The target was the DUF1640 domain-containing protein from Streptosporangium.

Target sequence: MPDVATKSTGQRVTDLESWAFRTGSDLADIKETLGELPATVREEVMVYTSPMFEEIMNRMATKEDLSALTARVDGLETRVGSLEVKVDRLETKVDDLAARMTSMEGRMGSMENRMGSMEGKIDLILAKLG

Starting minibinder sequence: GSSSSPDEMEILDPDGREVVLPLGQALRLLRERFSKAVADGDDDKAVEVLQNFADSLKRFARARRRARRRRR

Predicted complex (target, then binder):
């Protein structure tokens, strides 16, 4: 049940994908720029920044995985909701059918009693005639 | 002044002002800011620091190319 004041699952997935795209774009720019620098300068930059790059790569992969999983969960929740509606409709139809069968059984029983009563009256008439 | 020295990098301080520092000092500050954002769980700040680093590095590389051409 989405609340009006909070982000939907879909919006949270979009936010995670935006984060992954921005970090990936920045990393690509840094990689290209490092390729333009002399080897001694590039090595100095890498010494200070390698732990940072590794953390970003781990976080980027985690956010992408979480985004994909969240989207799949949202899809499954929608499908479960649809199935629940279908089950409710089937239950209603089964209840209605059961009620109609009970009514029909009652009517048949009443008719059988009437037929039996009529046969009894006929039998009495036949027994007196004769 | 000397804002375009080939051994100096321009970075943004926390107040958004541009500061020119020796390369090693600038890199240490950027790493420290990134580490703090990660420790605080502030992913948006960590991305902001990364973007600022990418921009600063581009300007640094351009300044070094310009300085090399002038020495010819």
């Amino acid at each position: 049940m989405p609340d009006v004041a909070t982000k939907s699952t879909g919006q949270r997935v979009t936010d995670l994908e935006s984060w992954a795209f921005r970090t990936g774009s920045d990393l690509a720019d840094i990689k290209e720029t490092l390729g333009e620098l002399p080897a001694t300068v590039r090595e100095e930059v890498m010494v200070y920044t390698s732990p940072m790059f590794e953390e970003i790569m781990n976080r980027m992969a985690t956010k992408e995985d979480l985004s994909a999983l969240t989207a799949r969960v949202d899809g499954l929740e929608t499908r479960v909701g649809s199935l629940e509606v279908k089950v409710d409709r089937l239950e209603t139809k089964v209840d209605d059918l059961a009620a109609r069968m009970t009514s029909m059984e009652g009517r048949m029983g009443s008719m059988e009693n009437r037929m039996g009563s009529m046969e009894g009256k006929i039998d009495l008439i036949l027994a007196k005639l004769g | 002044g000397s804002s375009s020295s080939p051994d100096e990098m321009e970075i943004l301080d926390p107040d958004g002002r541009e500061v020119v520092l020796p390369l090693g000092q600038a890199l240490r500050l950027l790493r420290e800011r990134f580490s703090k954002a990660v420790a605080d769980g502030d992913d948006d700040k960590a991305v902001e620091v990364l973007q600022n680093f990418a921009d600063s590095l581009k300007r640094f590389a351009r300044a070094r190319r310009r300085a090399r051409r002038r020495r010819r």

All structures, and all gains, losses and ties in binding, were computational predictions rather than measurements.

## Design 1: F60M

The F60M variant was predicted to bind about as tightly as the starting design, which served as the first baseline. Phe60, in the binder's second helix, had rested against target Leu37 and Val41. Methionine kept only Val41, while new contacts appeared elsewhere, including binder Phe53 with target Val45. An aromatic ring therefore seemed dispensable at position 60. The mutation was not kept.

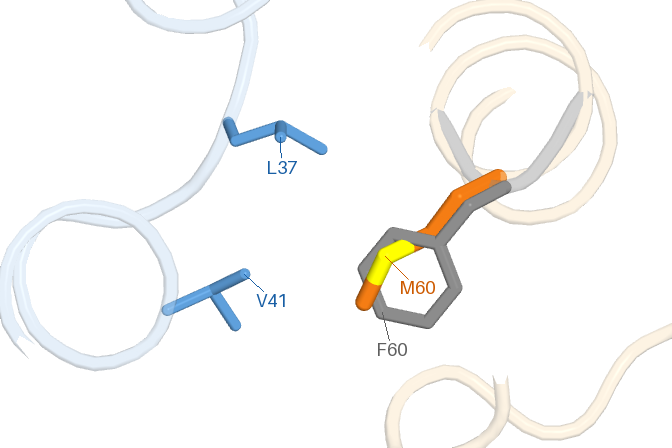
F60M is shown with target Leu37 and Val41, with the old side chain in gray, the new one in orange and target residues in blue. The close-ups each come from a single predicted structure, whose polar contacts are dashed; the discussion ignores those that don't recur across predictions.

## Design 2: F34L and L50I

The predicted effect of F34L with L50I on binding was strongly negative. In the baseline, Phe34 of the binder's first helix covered target Met52, Glu55 and Ile56, and Leu50 of the second helix sat among target Thr23, Asp26, Leu27, Ile30 and Ile56. The variant could not be placed reliably on the target. Both replacements were hydrophobic, suggesting that size or shape mattered, but neither could be blamed individually. Both were dropped.

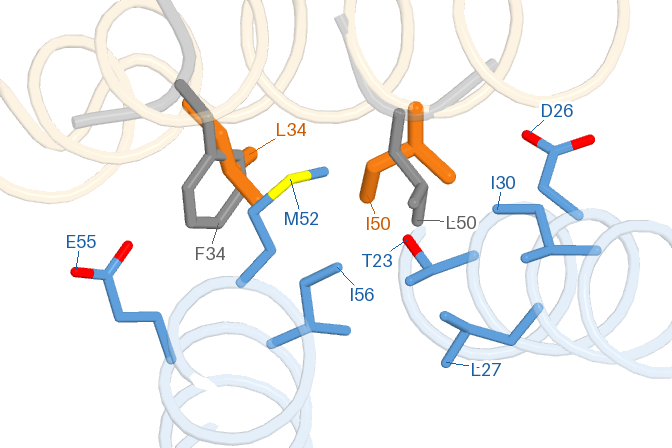
F34L and L50I are shown with target Thr23, Asp26, Leu27, Ile30, Met52, Glu55 and Ile56.

## Design 3: L57K and F60M

Set against the baseline, the variant with L57K and F60M was indistinguishable in predicted binding. Binder Leu57, in the second helix, had contacted target Ile30, Thr33 and Leu34. Lysine lay against target Leu37 instead, and Met60 had no lasting partner. The binder shifted, and its Arg28 lost hold of target Tyr48. Lysine's long aliphatic stem may have substituted for some hydrophobic contact in this altered pose. The baseline stayed unchanged.

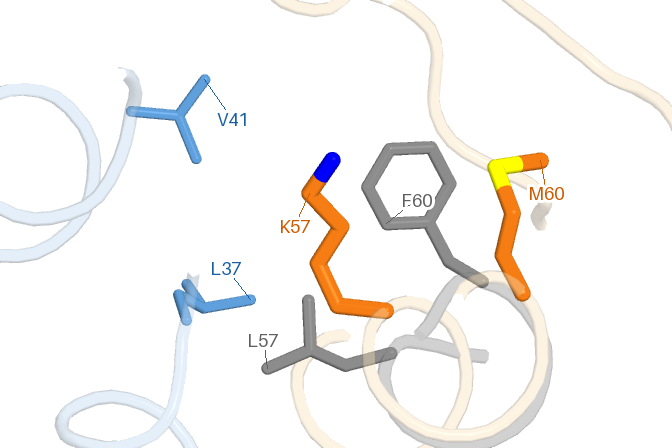
L57K and F60M are shown near target Leu37 and Val41, with the old binder superimposed on the new pose.

## Design 4: L50P

Taken alone, L50P was expected to weaken binding relative to the baseline. Proline retained target Ile56 but gave up the leucine's contacts with target Thr23, Asp26, Leu27 and Ile30. Its short ring probably left this patch underfilled, and its lack of a backbone amide hydrogen may also have strained the second helix. It was discarded.

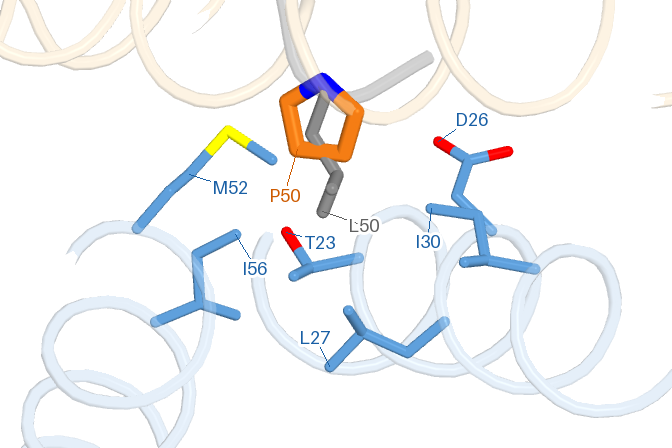
L50P is shown with target Thr23, Asp26, Leu27, Ile30, Met52 and Ile56.

## Design 5: D43E and F53S

Together, D43E and F53S had a strongly negative effect on computed binding. In the baseline's second helix, Asp43 made a backbone hydrogen bond with target Trp19 and salt bridges with target Arg59 and Lys63. Binder Phe53 nestled among target Ile30, Thr49, Met52 and Phe53. No dependable binding arrangement emerged for the variant. A small polar serine would plausibly suit that largely hydrophobic patch poorly, although this design alone could not separate the mutations. Neither was retained.

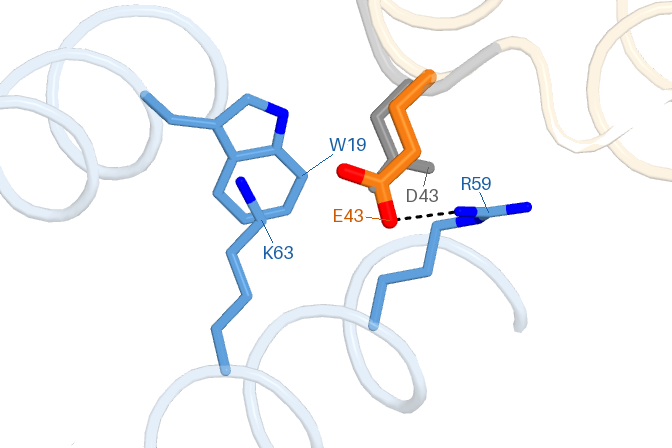
D43E is shown with target Trp19, Arg59 and Lys63.

## Design 6: L27K and F53W

Compared with the baseline, the L27K and F53W variant was inferior in modelled binding. In the binder's first helix, Lys27 lost the leucine's contact with target Val45, stayed on target Tyr48 with an added backbone hydrogen bond, and formed a salt bridge with target Glu44. Binder Trp53 hydrogen-bonded to target Thr49 but lost the phenylalanine's hydrophobic packing, and binder Arg28 left Tyr48. The new polar bonds apparently did not repay these losses, though each mutation's share was unresolved. Both were set aside.

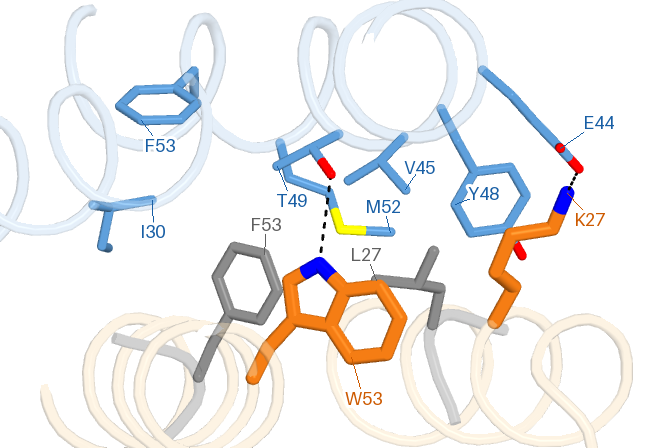
L27K and F53W are shown with target Ile30, Glu44, Val45, Tyr48, Thr49, Met52 and Phe53.

## Design 7: R64Y

On its own, R64Y was predicted to leave binding about as tight as the baseline's. Arg64, late in the binder's second helix, had only grazed target Leu37, Pro38 and Val41, whereas tyrosine settled against them. A ring seemed a reasonable match for these nonpolar residues, and the contacts did not explain the absence of a gain. Arg64 stayed.

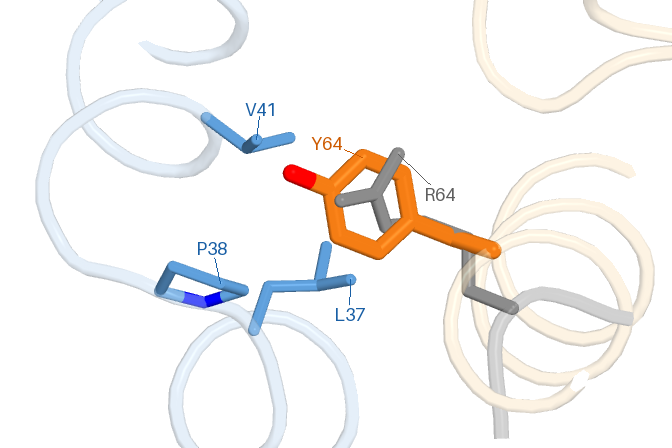
R64Y is shown with target Leu37, Pro38 and Val41.

## Design 8: D43E

The computed effect of D43E on binding was neutral. Glutamate preserved the packing against target Trp19 and the salt bridge to target Arg59, but lost the backbone hydrogen bond to Trp19 and the bridge to target Lys63. Keeping the negative charge may have been sufficient. This result also pointed to F53S as the likely main cause of the loss in design 5. The baseline kept Asp43.

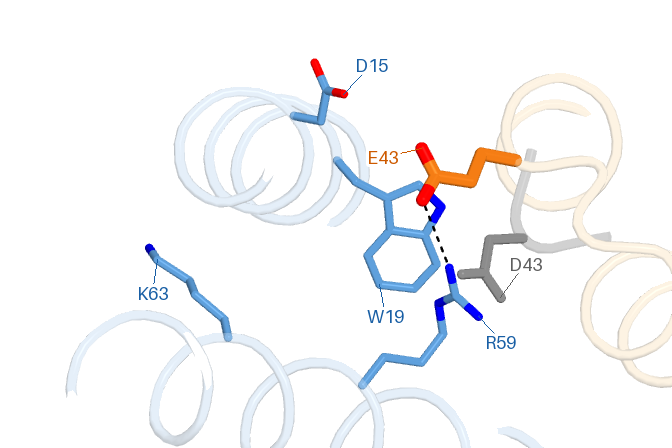
D43E is shown with target Asp15, Trp19, Arg59 and Lys63.

## Design 9: V47A and L50F

Against the baseline, the variant carrying V47A and L50F was superior in predicted binding. Binder Phe50 held all of the leucine's partners and also reached target Phe53. A helical turn away, Ala47 only brushed target Trp19, Arg22 and Thr23, where valine had packed. Binder Phe53 gained target Val45, while binder Asp43 lost its packing on Trp19 and its bridge to target Lys63.

The larger ring plausibly filled the hydrophobic space between the target's helices more completely, and alanine may have made room for it, but neither mutation was tested alone. Both were carried into the new baseline.

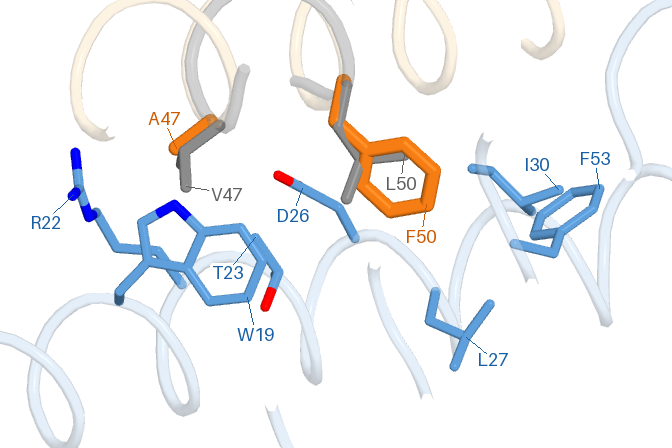
V47A and L50F are shown with target Trp19, Arg22, Thr23, Asp26, Leu27, Ile30 and Phe53.

## Design 10: L30F and A47E

Taken together, L30F and A47E were expected to loosen binding relative to the new baseline. Position 30, in the binder's first helix, only skimmed target Met52 with either side chain. Glu47 gained a hydrogen bond to target Trp19 and a salt bridge to target Arg22, but binder Asp44 lost its own bridge to Arg22, and binder Phe50 lost target Thr23. Glutamate may have merely traded one ion pair for another while disturbing nearby packing, although a cost from Phe30 could not be excluded. Neither was kept.

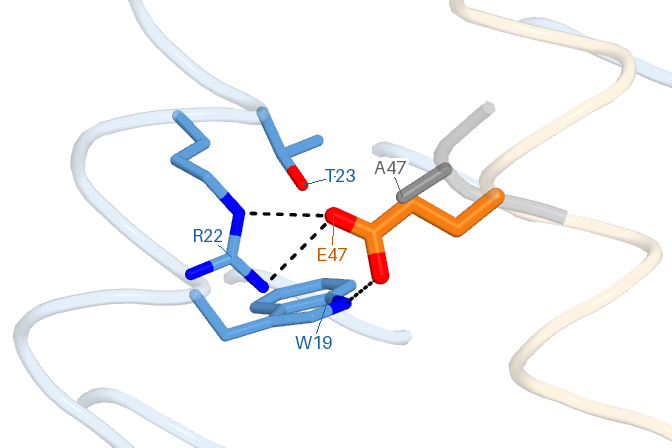
A47E is shown with target Trp19, Arg22 and Thr23.

## Design 11: F53L

The modelled effect of F53L on binding was neutral. Leucine maintained contact with target Ile30, Thr49 and Met52 but no longer reached target Val45 or Phe53. Binder Leu57 picked up Val45 while leaving target Thr33 and Leu34, and binder Arg31 gained Met52. A medium-sized hydrophobic side chain thus appeared adequate, perhaps because its neighbours could adjust. The baseline retained phenylalanine.

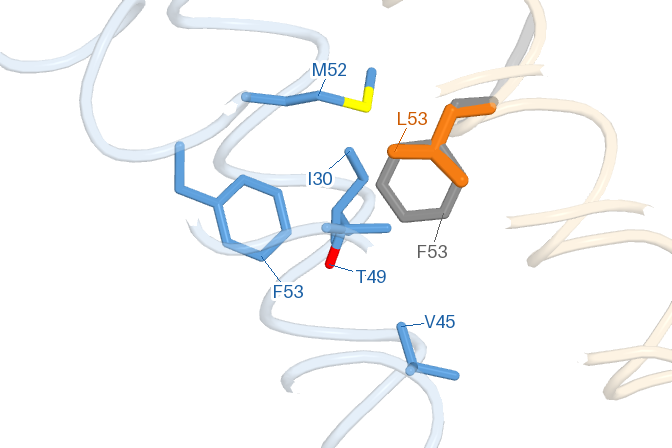
F53L is shown with target Ile30, Val45, Thr49, Met52 and Phe53.

## Design 12: L57V

Set beside the baseline, the L57V variant was far inferior in computed binding. Valine touched target Thr33 but lost target Ile30 and Leu34. It is shorter than leucine, branches next to the backbone and is less favorable in helices. Since the long lysine had been tolerated in design 3, reach or helix compatibility probably mattered more here than hydrophobicity alone. Leu57 stayed.

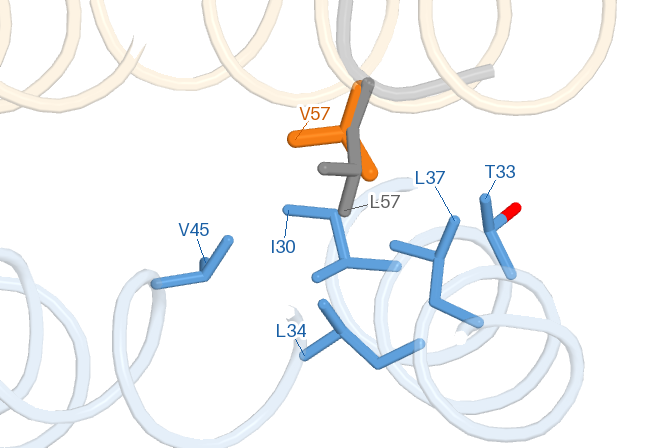
L57V is shown with target Ile30, Thr33, Leu34, Leu37 and Val45.

## Design 13: A46I

With A46I alone, the binder was predicted to hold the target more tightly than the baseline did. Ala46, early in the second helix, had made no persistent contact, whereas isoleucine lay against target Arg59. Binder Asp43 also recovered its salt bridge to target Lys63, although binder Asp44 lost target Arg22 and binder Phe50 lost target Thr23. The added bulk probably helped by covering the nonpolar stem of Arg59. A46I joined V47A and L50F in the baseline.

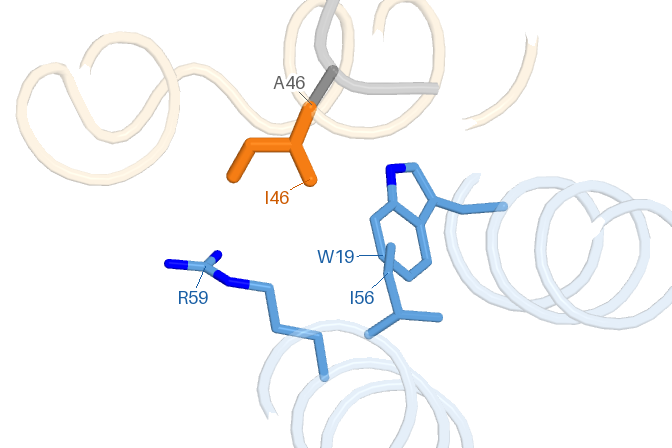
A46I is shown with target Trp19, Ile56 and Arg59.

## Design 14: F50D

The effect of F50D on predicted binding was strongly negative. The binder's phenylalanine had contacted target Asp26, Leu27, Ile30, Phe53 and Ile56. Aspartate packed only against Ile56 and brought its negative charge close to Asp26. Lost hydrophobic burial and charge repulsion likely compounded each other, and the mutation was rejected.

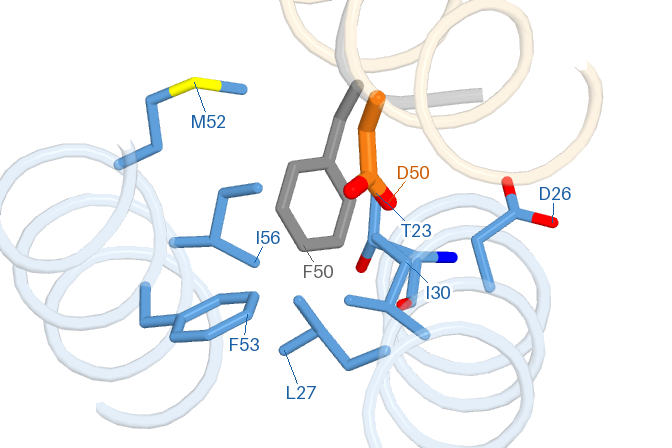
F50D is shown with target Thr23, Asp26, Leu27, Ile30, Met52, Phe53 and Ile56.

## Design 15: I46A and F50T

Relative to the baseline, the I46A and F50T variant showed inferior modelled binding. Returning to Ala46 removed the contact with target Arg59, and Thr50 made only glancing contact with target Thr23, Asp26, Ile30, Met52 and Ile56. Threonine seemed too small to fill the site. However, the design also undid a favorable mutation, so the loss could not be assigned to F50T alone. Both mutations were dropped.

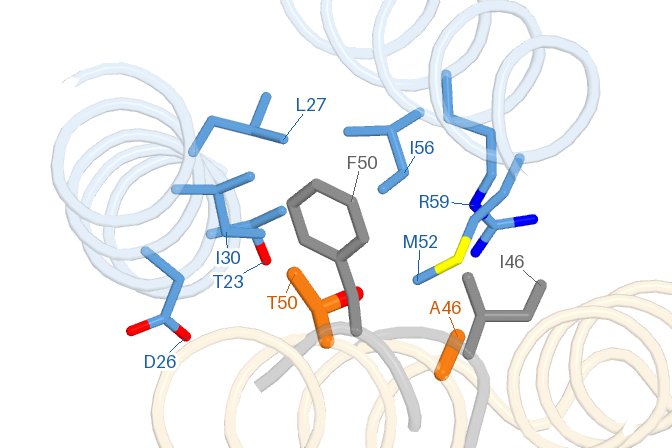
I46A and F50T are shown with target Thr23, Asp26, Leu27, Ile30, Met52, Ile56 and Arg59.

## Design 16: K36R

By itself, K36R was expected to leave binding level with the baseline. Neither lysine nor arginine at this position in the binder's first helix engaged the target consistently. The exchange preserved the positive charge and presumably changed little at the interface. It was not adopted.

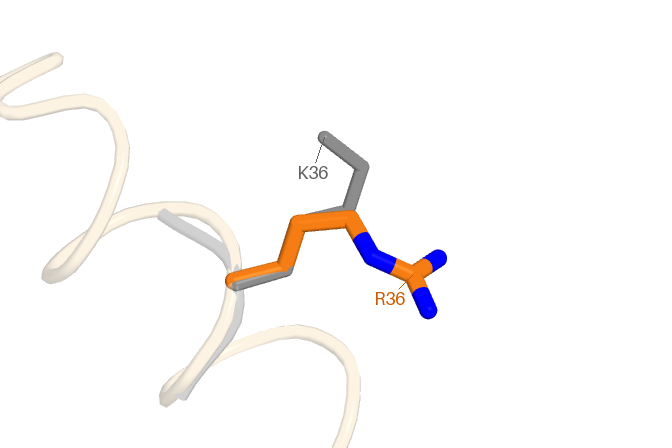
K36R is shown with no target residue near enough to be drawn.

## Design 17: R28L and A61V

The combined effect of R28L and A61V on computed binding was neutral. In the binder's first helix, Leu28 leaned on target Tyr48 as arginine had, suggesting that this contact did not require a charge. In the second, Val61 kept alanine's contact with target Leu37 and added target Thr33 and Glu36. The extra packing brought no evident benefit, though opposing effects of the two mutations remained possible. Neither was carried forward.

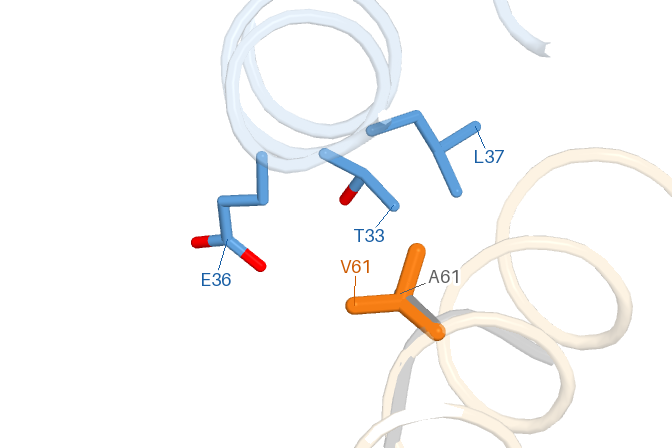
A61V is shown with target Thr33, Glu36 and Leu37.

## The best design and what the target favored

The best design was design 13, which carried A46I, V47A and L50F. It was predicted to bind far better than the starting design, and its interface was modelled with confidence.

Final sequence: GSSSSPDEMEILDPDGREVVLPLGQALRLLRERFSKAVADGDDDKIAEVFQNFADSLKRFARARRRARRRRR

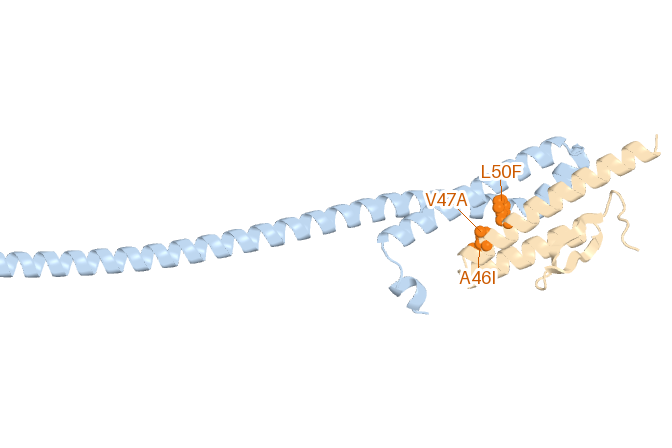
The whole final complex is shown with the target in pale blue, the binder in pale orange and the side chains changed by A46I, V47A and L50F as orange spheres.

The predictions favored a well-fitted hydrophobic face on the binder's second helix, with positions 50, 53 and 57 gathered around target Ile30. Position 50 did best as phenylalanine, introduced together with a small alanine at 47. Position 53 accepted phenylalanine or leucine, and position 57 appeared to need a side chain with at least leucine's reach. Isoleucine at 46, against target Arg59, gave the only gain traced to a single mutation.

Around this core, binder Phe34 covered target Met52, Glu55 and Ile56, and binder Leu27 met target Val45 and Tyr48, though neither was mutated alone. Either acidic residue served at position 43 opposite target Arg59. Binder Lys58 and Arg65 paired with target Asp29 and Glu36, but their importance went untested. Binder positions 28, 36, 60, 61 and 64 tolerated the mutations tried without benefit.

The predictions argued against aspartate or proline at 50, valine at 57 and, very likely, serine at 53. They also disfavored the pairs F34L with L50I, L27K with F53W, L30F with A47E, and I46A with F50T. Overall, they favored preserving close hydrophobic packing over adding hydrogen bonds or salt bridges at its expense.